User: What is the target, and where does the binder sit on it?

Target sequence: MEDRFEVADVVVERGRGLTVTFEDGYVADFDLMRLRLWCPCASCRSLGERGEEVWPRPDSPIPLSITDAALHGAWGLVITWNDGHSTGIYPFEQLRLWSERPPDQR

Starting binder: QLQLVESGGGLVQAGGSMRLSCAASGTDSNWWIGWHRQAPGKQRELVAKIASGLTIYDDSVKGRFTISRDNTKNTVYLQMNSLKVEDTAVYYCAASPRYDPRVSYWGQGTQVTVSS

Co-folded model of the target and the binder:
Amino acid sequence: MEDRFEVADVVVERGRGLTVTFEDGYVADFDLMRLRLWCPCASCRSLGERGEEVWPRPDSPIPLSITDAALHGAWGLVITWNDGHSTGIYPFEQLRLWSERPPDQR
Amino acid sequence: QLQLVESGGGLVQAGGSMRLSCAASGTDSNWWIGWHRQAPGKQRELVAKIASGLTIYDDSVKGRFTISRDNTKNTVYLQMNSLKVEDTAVYYCAASPRYDPRVSYWGQGTQVTVSS
Repeated sequence: MEDRFEVADVVVERGRGLTVTFEDGYVADFDLMRLRLWCPCASCRSLGERGEEVWPRPDSPIPLSITDAALHGAWGLVITWNDGHSTGIYPFEQLRLWSERPPDQR
Repeated sequence: QLQLVESGGGLVQAGGSMRLSCAASGTDSNWWIGWHRQAPGKQRELVAKIASGLTIYDDSVKGRFTISRDNTKNTVYLQMNSLKVEDTAVYYCAASPRYDPRVSYWGQGTQVTVSS
């Protein structure tokens, strides 16, 4: 892990999103929708590759919220969503890269 | 021996501030320590919890409450600002081992009453 990807603090607001503060002072902030749509797990990637919506699905609770979160080693975060989805591990490196250059914005 | 001792509750006017403390002997920084609250006629719900490097807030306390931990005293604080009548509840300190999603230990609870 490069020094600029070392995490100092992680704050989850279950109805709003995620804030990751890195040791160099950079702050990455994500709303719930972005985090859910960008879930890196195999199932969500497969839906995206088929052109299907990752969220909402027919049985998705509205509004979207985070039920819980846990650190995955020193490098990632697992988010449990209120639709029961919890299979994605969000690498902090990837979160920082997404904050610096969002996939859907140029 | 794990023990959770809450303090700091009471009566406060809306717009006011209050600080709750939970002395959490028998835990370390890898334990989840946090606060849940139960308003009359409602189920107990998470307010905030903290473990090393990760803090989780319920949205209902957005920007008004701050959880913090003093590892030297093994005490967790809940600073409550801009209090509203709907914050009236019994507040419980709660603890669990880091990888247990269920609360394993509860304090006795402390009443917070916010008057208009």

Expert: The target is a gamma-butyrobetaine hydroxylase-like N-terminal domain-containing protein from Acidimicrobiia. Its site lies mostly on strands, with a nonpolar patch formed by Val10, Val12, Ala69, Ala70, Leu71 and Leu77, and the charged Arg14 and Asp68 nearby. The binder is a 116-residue nanobody whose CDR2 pairs backbone to backbone with target Val10, Val12 and Arg14. Numbering is sequential along each chain, with no antibody scheme. All structures and binding effects here are computed, and none is measured.

User: Binder Ile33, in CDR1, has no stable contact with the target. What does Ile33Val do to binding?

Expert: Predicted binding is unaltered. Valine makes no lasting contact either, so the lost methyl group probably matters little. The starting design remains the current lead.

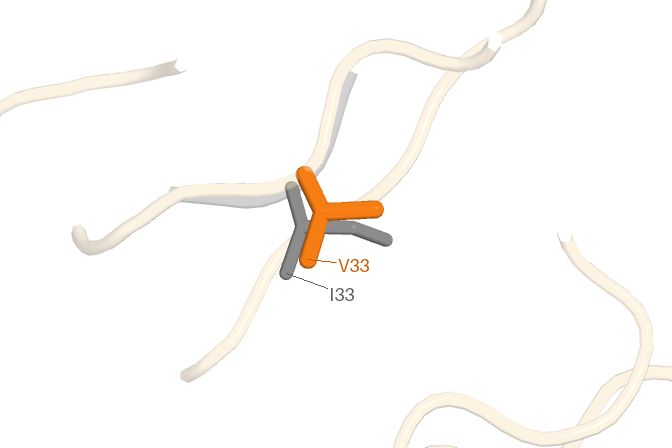
Ile33Val, with the old side chain gray and the new one orange; target residues, blue in these close-ups, are too distant to appear here. Here and below, any dashes link polar atoms that lie close in one sampled model; the text follows the consensus of the predictions, so the two can differ.

User: Binder Asp58, in CDR2, forms a salt bridge with target Arg14. Is Asp58Glu better or worse than the current lead?

Expert: Worse, by prediction. Glutamate keeps the bridge, so the contacts don't explain the loss. Its extra methylene may be awkward to accommodate.

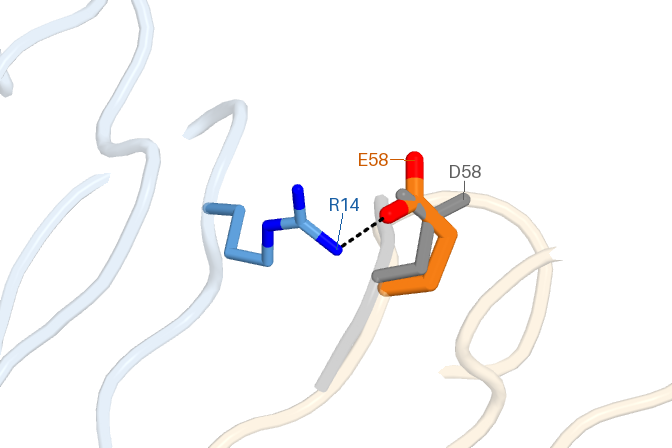
Asp58Glu beside target Arg14.

User: In CDR2, Tyr57 rests against target Val11 and makes backbone hydrogen bonds with Val12 and Arg14. If I introduce Tyr57Arg, does binding go down?

Expert: Yes, predicted binding drops sharply, and no reliable binding arrangement emerges. Arginine probably replaces the aromatic ring poorly against Val11, and it brings positive charge near target Arg14.

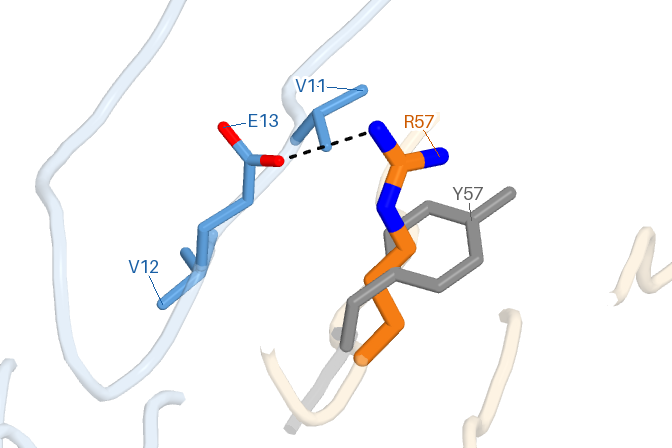
Tyr57Arg with target Val11, Val12 and Glu13.

User: Tyr99, in CDR3, has no consistent partner on the target. Does Tyr99Trp push affinity up or down?

Expert: Neither direction, the prediction suggests. The larger ring also finds no regular partner.

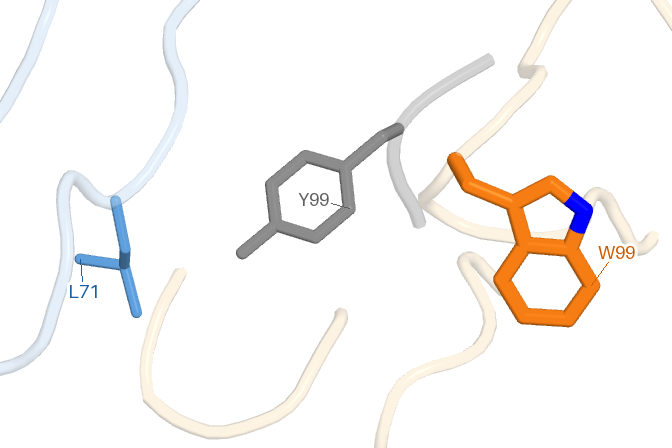
Tyr99Trp with target Leu71.

User: Back at binder Asp58 and its bridge to target Arg14, is Asp58Ser a good or bad idea for binding?

Expert: Neither, really. Modelled binding holds steady, although serine only grazes Arg14. The bridge may bring little net benefit, since pairing charges also costs them some hydration.

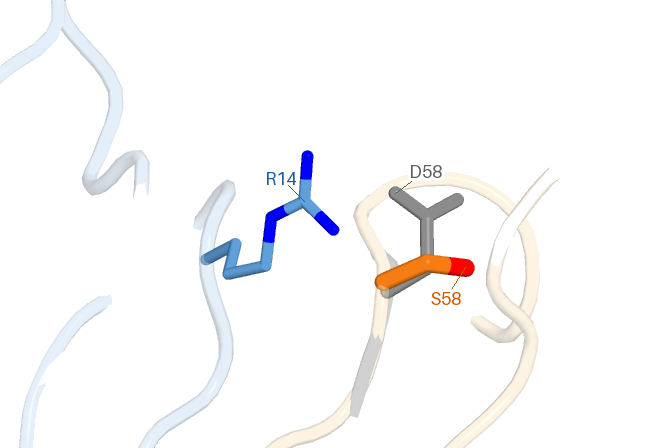
Asp58Ser beside target Arg14.

User: Leu54, in CDR2, nestles against target Val10, Ala70, Leu71 and Leu77. Is the Leu54Tyr candidate a weaker or stronger partner?

Expert: Far weaker, as computed, and it cannot be placed on the target with confidence. A rigid ring with a polar hydroxyl is probably too much for this nonpolar pocket.

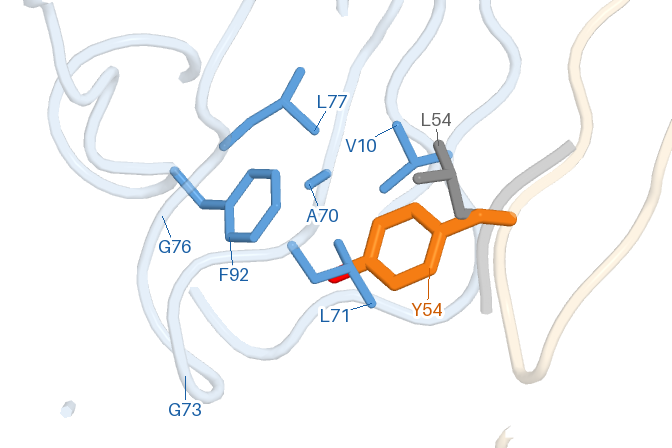
Leu54Tyr laid onto the earlier design's pose, among target residues including Val10, Ala70, Leu71 and Leu77.

User: What is the consequence of Leu54Val, a smaller residue in that same pocket?

Expert: Reduced binding is predicted. Valine still meets target Val10 and Leu71 but loses Ala70 and Leu77, so it seems too short to fill the space.

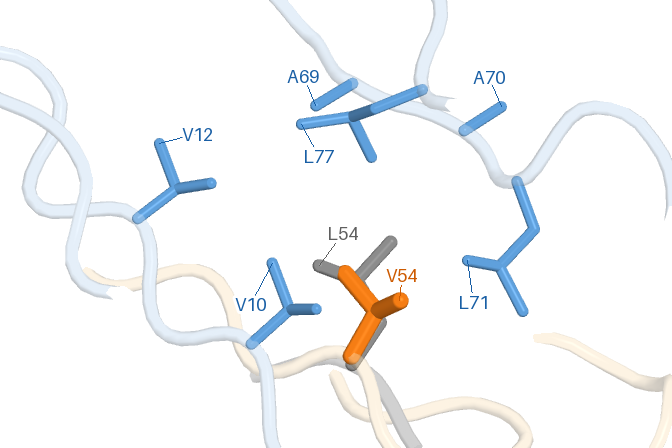
Leu54Val with target Val10, Val12, Ala69, Ala70, Leu71 and Leu77.

User: Trp32, in CDR1, only brushes target Ala69, and binder Tyr99 has no stable contact. Does Trp32Phe/Tyr99Gly leave binding better or worse?

Expert: Better in the prediction, and this candidate replaces the starting design as the current lead. Phe32 still just brushes Ala69, and Gly99 gains no partner. The contacts don't account for the gain, and neither mutation can be credited alone.

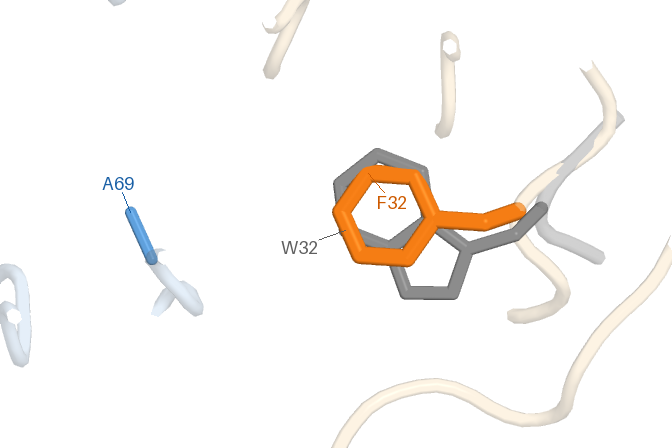
Trp32Phe beside target Ala69.

User: In CDR2, Lys49 forms a salt bridge with target Asp68, while Tyr57 now lies against target Glu13 as well as Val11. If I introduce Lys49Tyr/Tyr57Trp, does binding fall?

Expert: Yes, it is predicted to fall steeply, with no dependable pose. Tyrosine cannot supply the bridge's positive charge, and tryptophan may be too bulky, but their effects cannot be separated here.

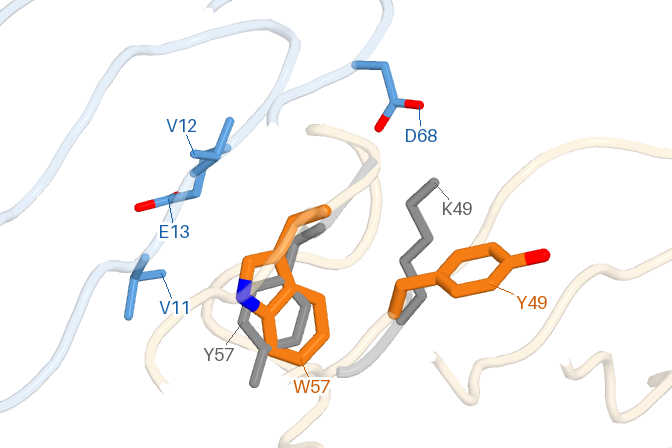
Lys49Tyr/Tyr57Trp laid onto the earlier design's pose, with target Val11, Val12, Glu13 and Asp68.

User: In the current lead, Leu54 contacts target Val10, Ala70 and Leu71. Does Leu54Met move affinity up or down?

Expert: Down, as modelled. Methionine keeps those contacts and also reaches target Ala69 and Leu77, while binder Tyr57 loses touch with target Glu13. A flexible, unbranched chain may touch more residues yet fit less snugly than leucine.

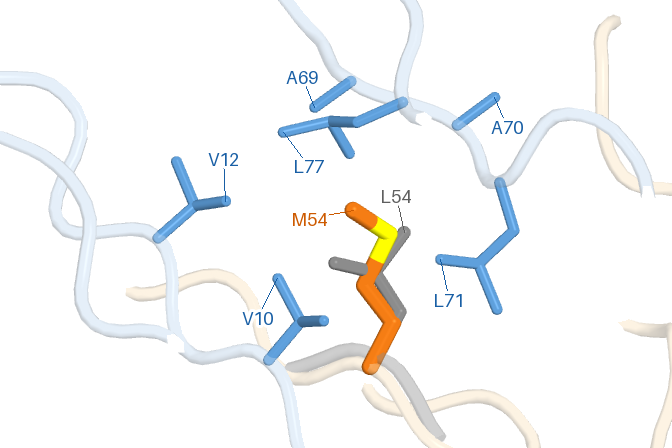
Leu54Met with target Val10, Val12, Ala69, Ala70, Leu71 and Leu77.

User: Binder Asp58 still pairs with target Arg14. Is Asp58Glu a good or bad idea on the current lead?

Expert: A bad idea for predicted binding, which drops as it does in the starting design. The bridge again survives, hinting that the trouble lies in side-chain length.

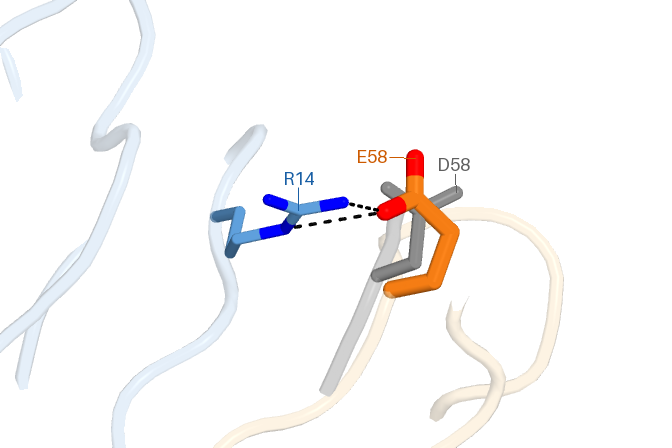
Asp58Glu next to target Arg14.

User: Binder Lys49 pairs with target Asp68. Is the Lys49Arg candidate a weaker or stronger partner?

Expert: Much weaker, according to the prediction. Arginine retains the salt bridge, so the contacts leave this unexplained. Its broad guanidinium group may fit poorly where lysine's small amine sits.

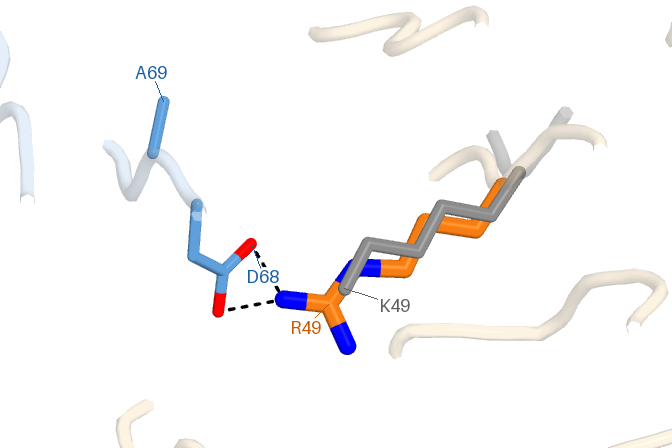
Lys49Arg with target Asp68 and Ala69.

User: Binder Tyr57 lies against target Val11 and Glu13, with backbone bonds to Val12 and Arg14. Summarise the effect of Tyr57His.

Expert: Greatly reduced binding is expected. Histidine keeps the backbone bonds and the Glu13 contact but loses Val11, while binder framework Asp59 gains a hydrogen bond to the backbone of target Gly15. Together with the arginine result, this suggests that covering Val11 with tyrosine's ring matters.

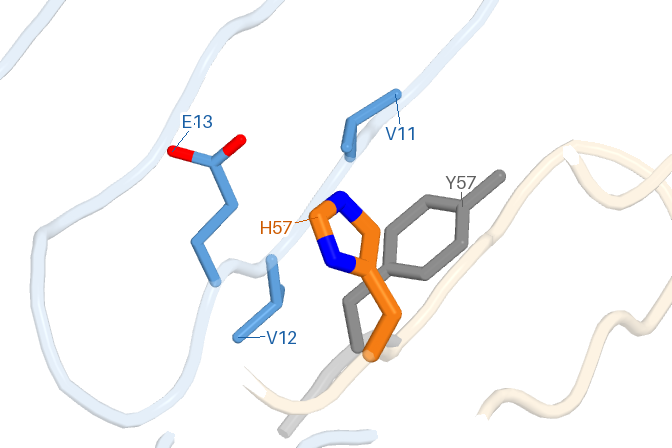
Tyr57His with target Val11, Val12 and Glu13.

User: Returning to binder Leu54, against target Val10, Ala70 and Leu71, is Leu54Phe better or worse than the current lead?

Expert: Far worse in the prediction, with no convincing placement on the target. Phenylalanine lacks tyrosine's hydroxyl, so the ring's bulk and shape are the likely problem for both.

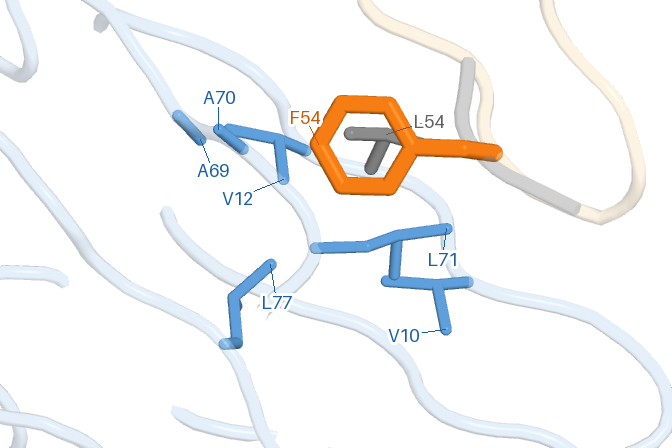
Leu54Phe with target Val10, Val12, Ala69, Ala70, Leu71 and Leu77.

User: Ser52, in CDR2, just skims target Leu71. If I introduce Ser52Arg, does binding go down?

Expert: No, computed binding holds steady. Arginine makes the same marginal contact and probably points into solvent.

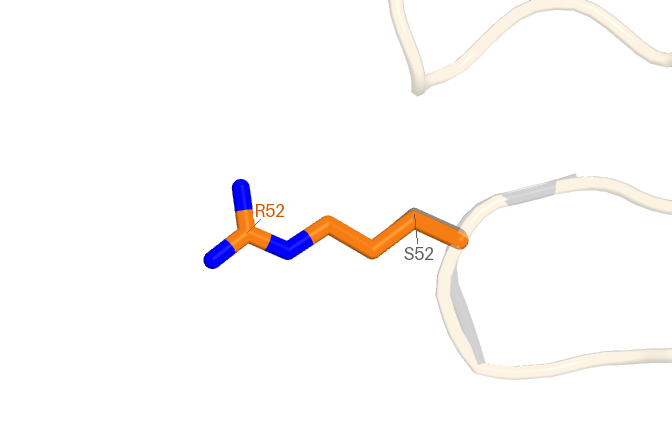
Ser52Arg, with no target residue close enough to be drawn.

User: Ser96, in CDR3, makes no lasting target contact. Does Ser96Glu push affinity up or down?

Expert: Up, by prediction, so it joins Trp32Phe/Tyr99Gly in the current lead. Glu96 sits near target Asp68, where like charges would ordinarily repel, so this contact does not explain the improvement.

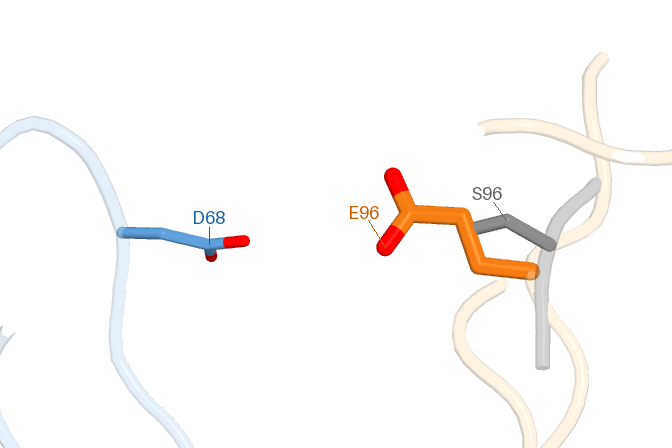
Ser96Glu beside target Asp68.

User: Pro101, also in CDR3, hardly reaches target Asp68. Is Pro101Leu a good or bad idea?

Expert: Neither, as predicted binding stays level, and the mutation is not kept. Leucine does settle against Asp68, but a nonpolar side chain probably gains little from a charged neighbour.

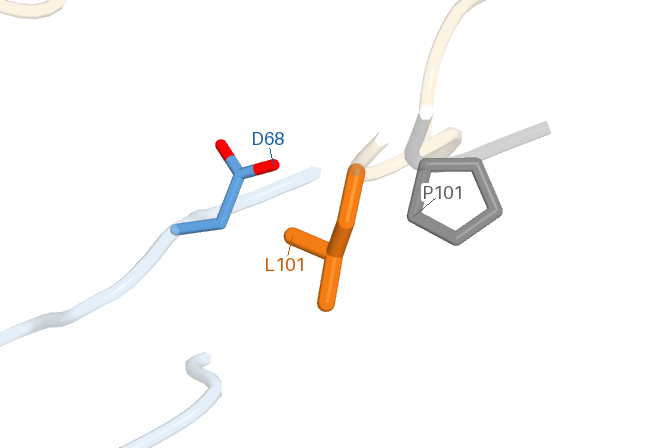
Pro101Leu beside target Asp68.

User: Given binder Ser52's glancing contact with target Leu71, is the Ser52Tyr candidate weaker or stronger?

Expert: Apparently neither, as modelled, so serine stays. Tyrosine also only skims Leu71. With two very different replacements tolerated, this position seems peripheral.

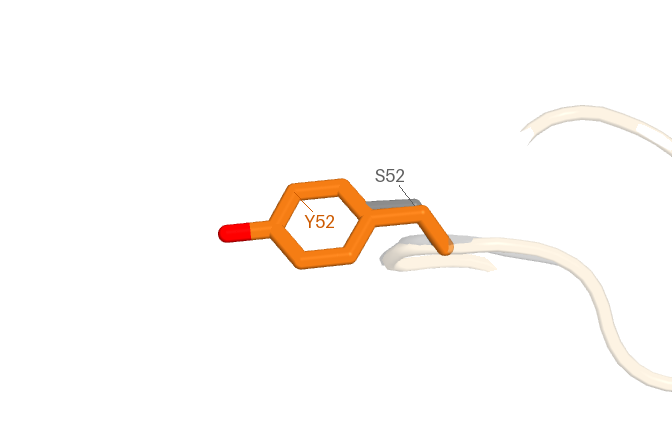
Ser52Tyr, with no target residue near enough to be shown.

User: Gly53, in CDR2, makes a backbone hydrogen bond with target Val10. What does Gly53Ile do to binding?

Expert: Enhanced binding is predicted, and this candidate becomes the current lead. Isoleucine preserves the hydrogen bond and adds packing against target Val7, Ala8, Val10 and Leu71. It probably covers nonpolar surface that glycine leaves exposed.

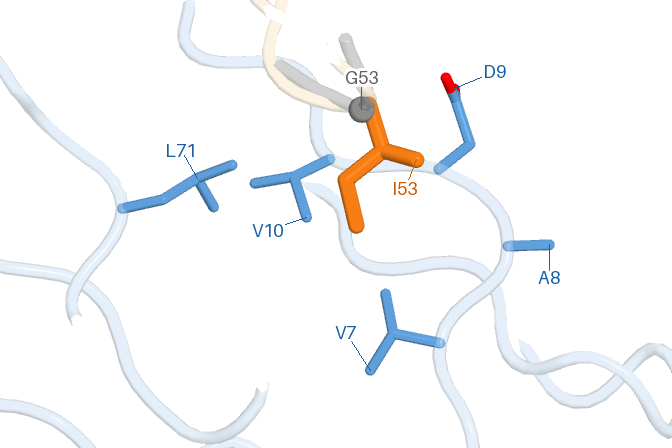
Gly53Ile with target Val7, Ala8, Asp9, Val10 and Leu71.

User: Which design comes out best overall?

Expert: The one carrying Trp32Phe/Gly53Ile/Ser96Glu/Tyr99Gly. It is predicted to bind far better than the starting design, and its interface is modelled with confidence.

Final binder: QLQLVESGGGLVQAGGSMRLSCAASGTDSNWFIGWHRQAPGKQRELVAKIASILTIYDDSVKGRFTISRDNTKNTVYLQMNSLKVEDTAVYYCAAEPRGDPRVSYWGQGTQVTVSS

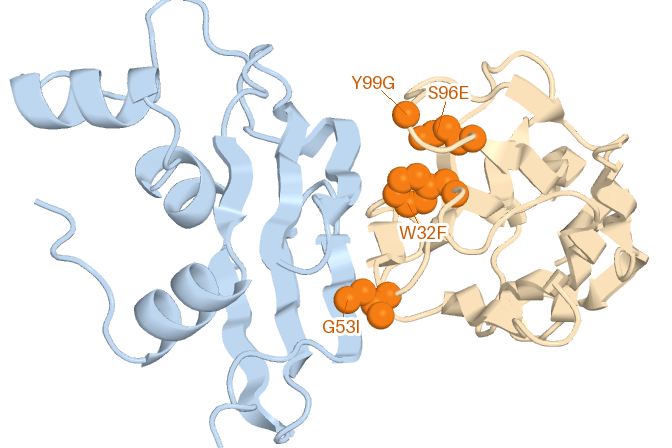
The whole final complex, with the target pale blue, the binder pale orange and the side chains that differ from the start as orange spheres.

User: What does this target want from a binder?

Expert: The predictions favor a CDR2 that pairs with the target's strand through the backbones of binder positions 53, 55 and 57, backed by closely fitting nonpolar side chains. That means isoleucine at 53 to extend the packing, leucine at 54 for the pocket, and tyrosine at 57 over target Val11. Binder Ile56 and framework Leu46 and Asp59 also touch the target, though no mutation tests them.

Among charged contacts, the predictions favor lysine at binder position 49, opposite target Asp68, and a short residue at 58, either aspartate or serine, near target Arg14. They also favor Ser96Glu and the Trp32Phe/Tyr99Gly pair, for reasons the contacts don't reveal. Binder positions 33, 52 and 101 tolerate the replacements tried without benefit.

For predicted binding, the binder changes to avoid are aromatic rings at 54 and, less severely, valine or methionine there, along with arginine or histidine at 57, arginine at 49 and glutamate at 58. At these positions, keeping the same charge or nonpolar character appears insufficient unless the shape also fits.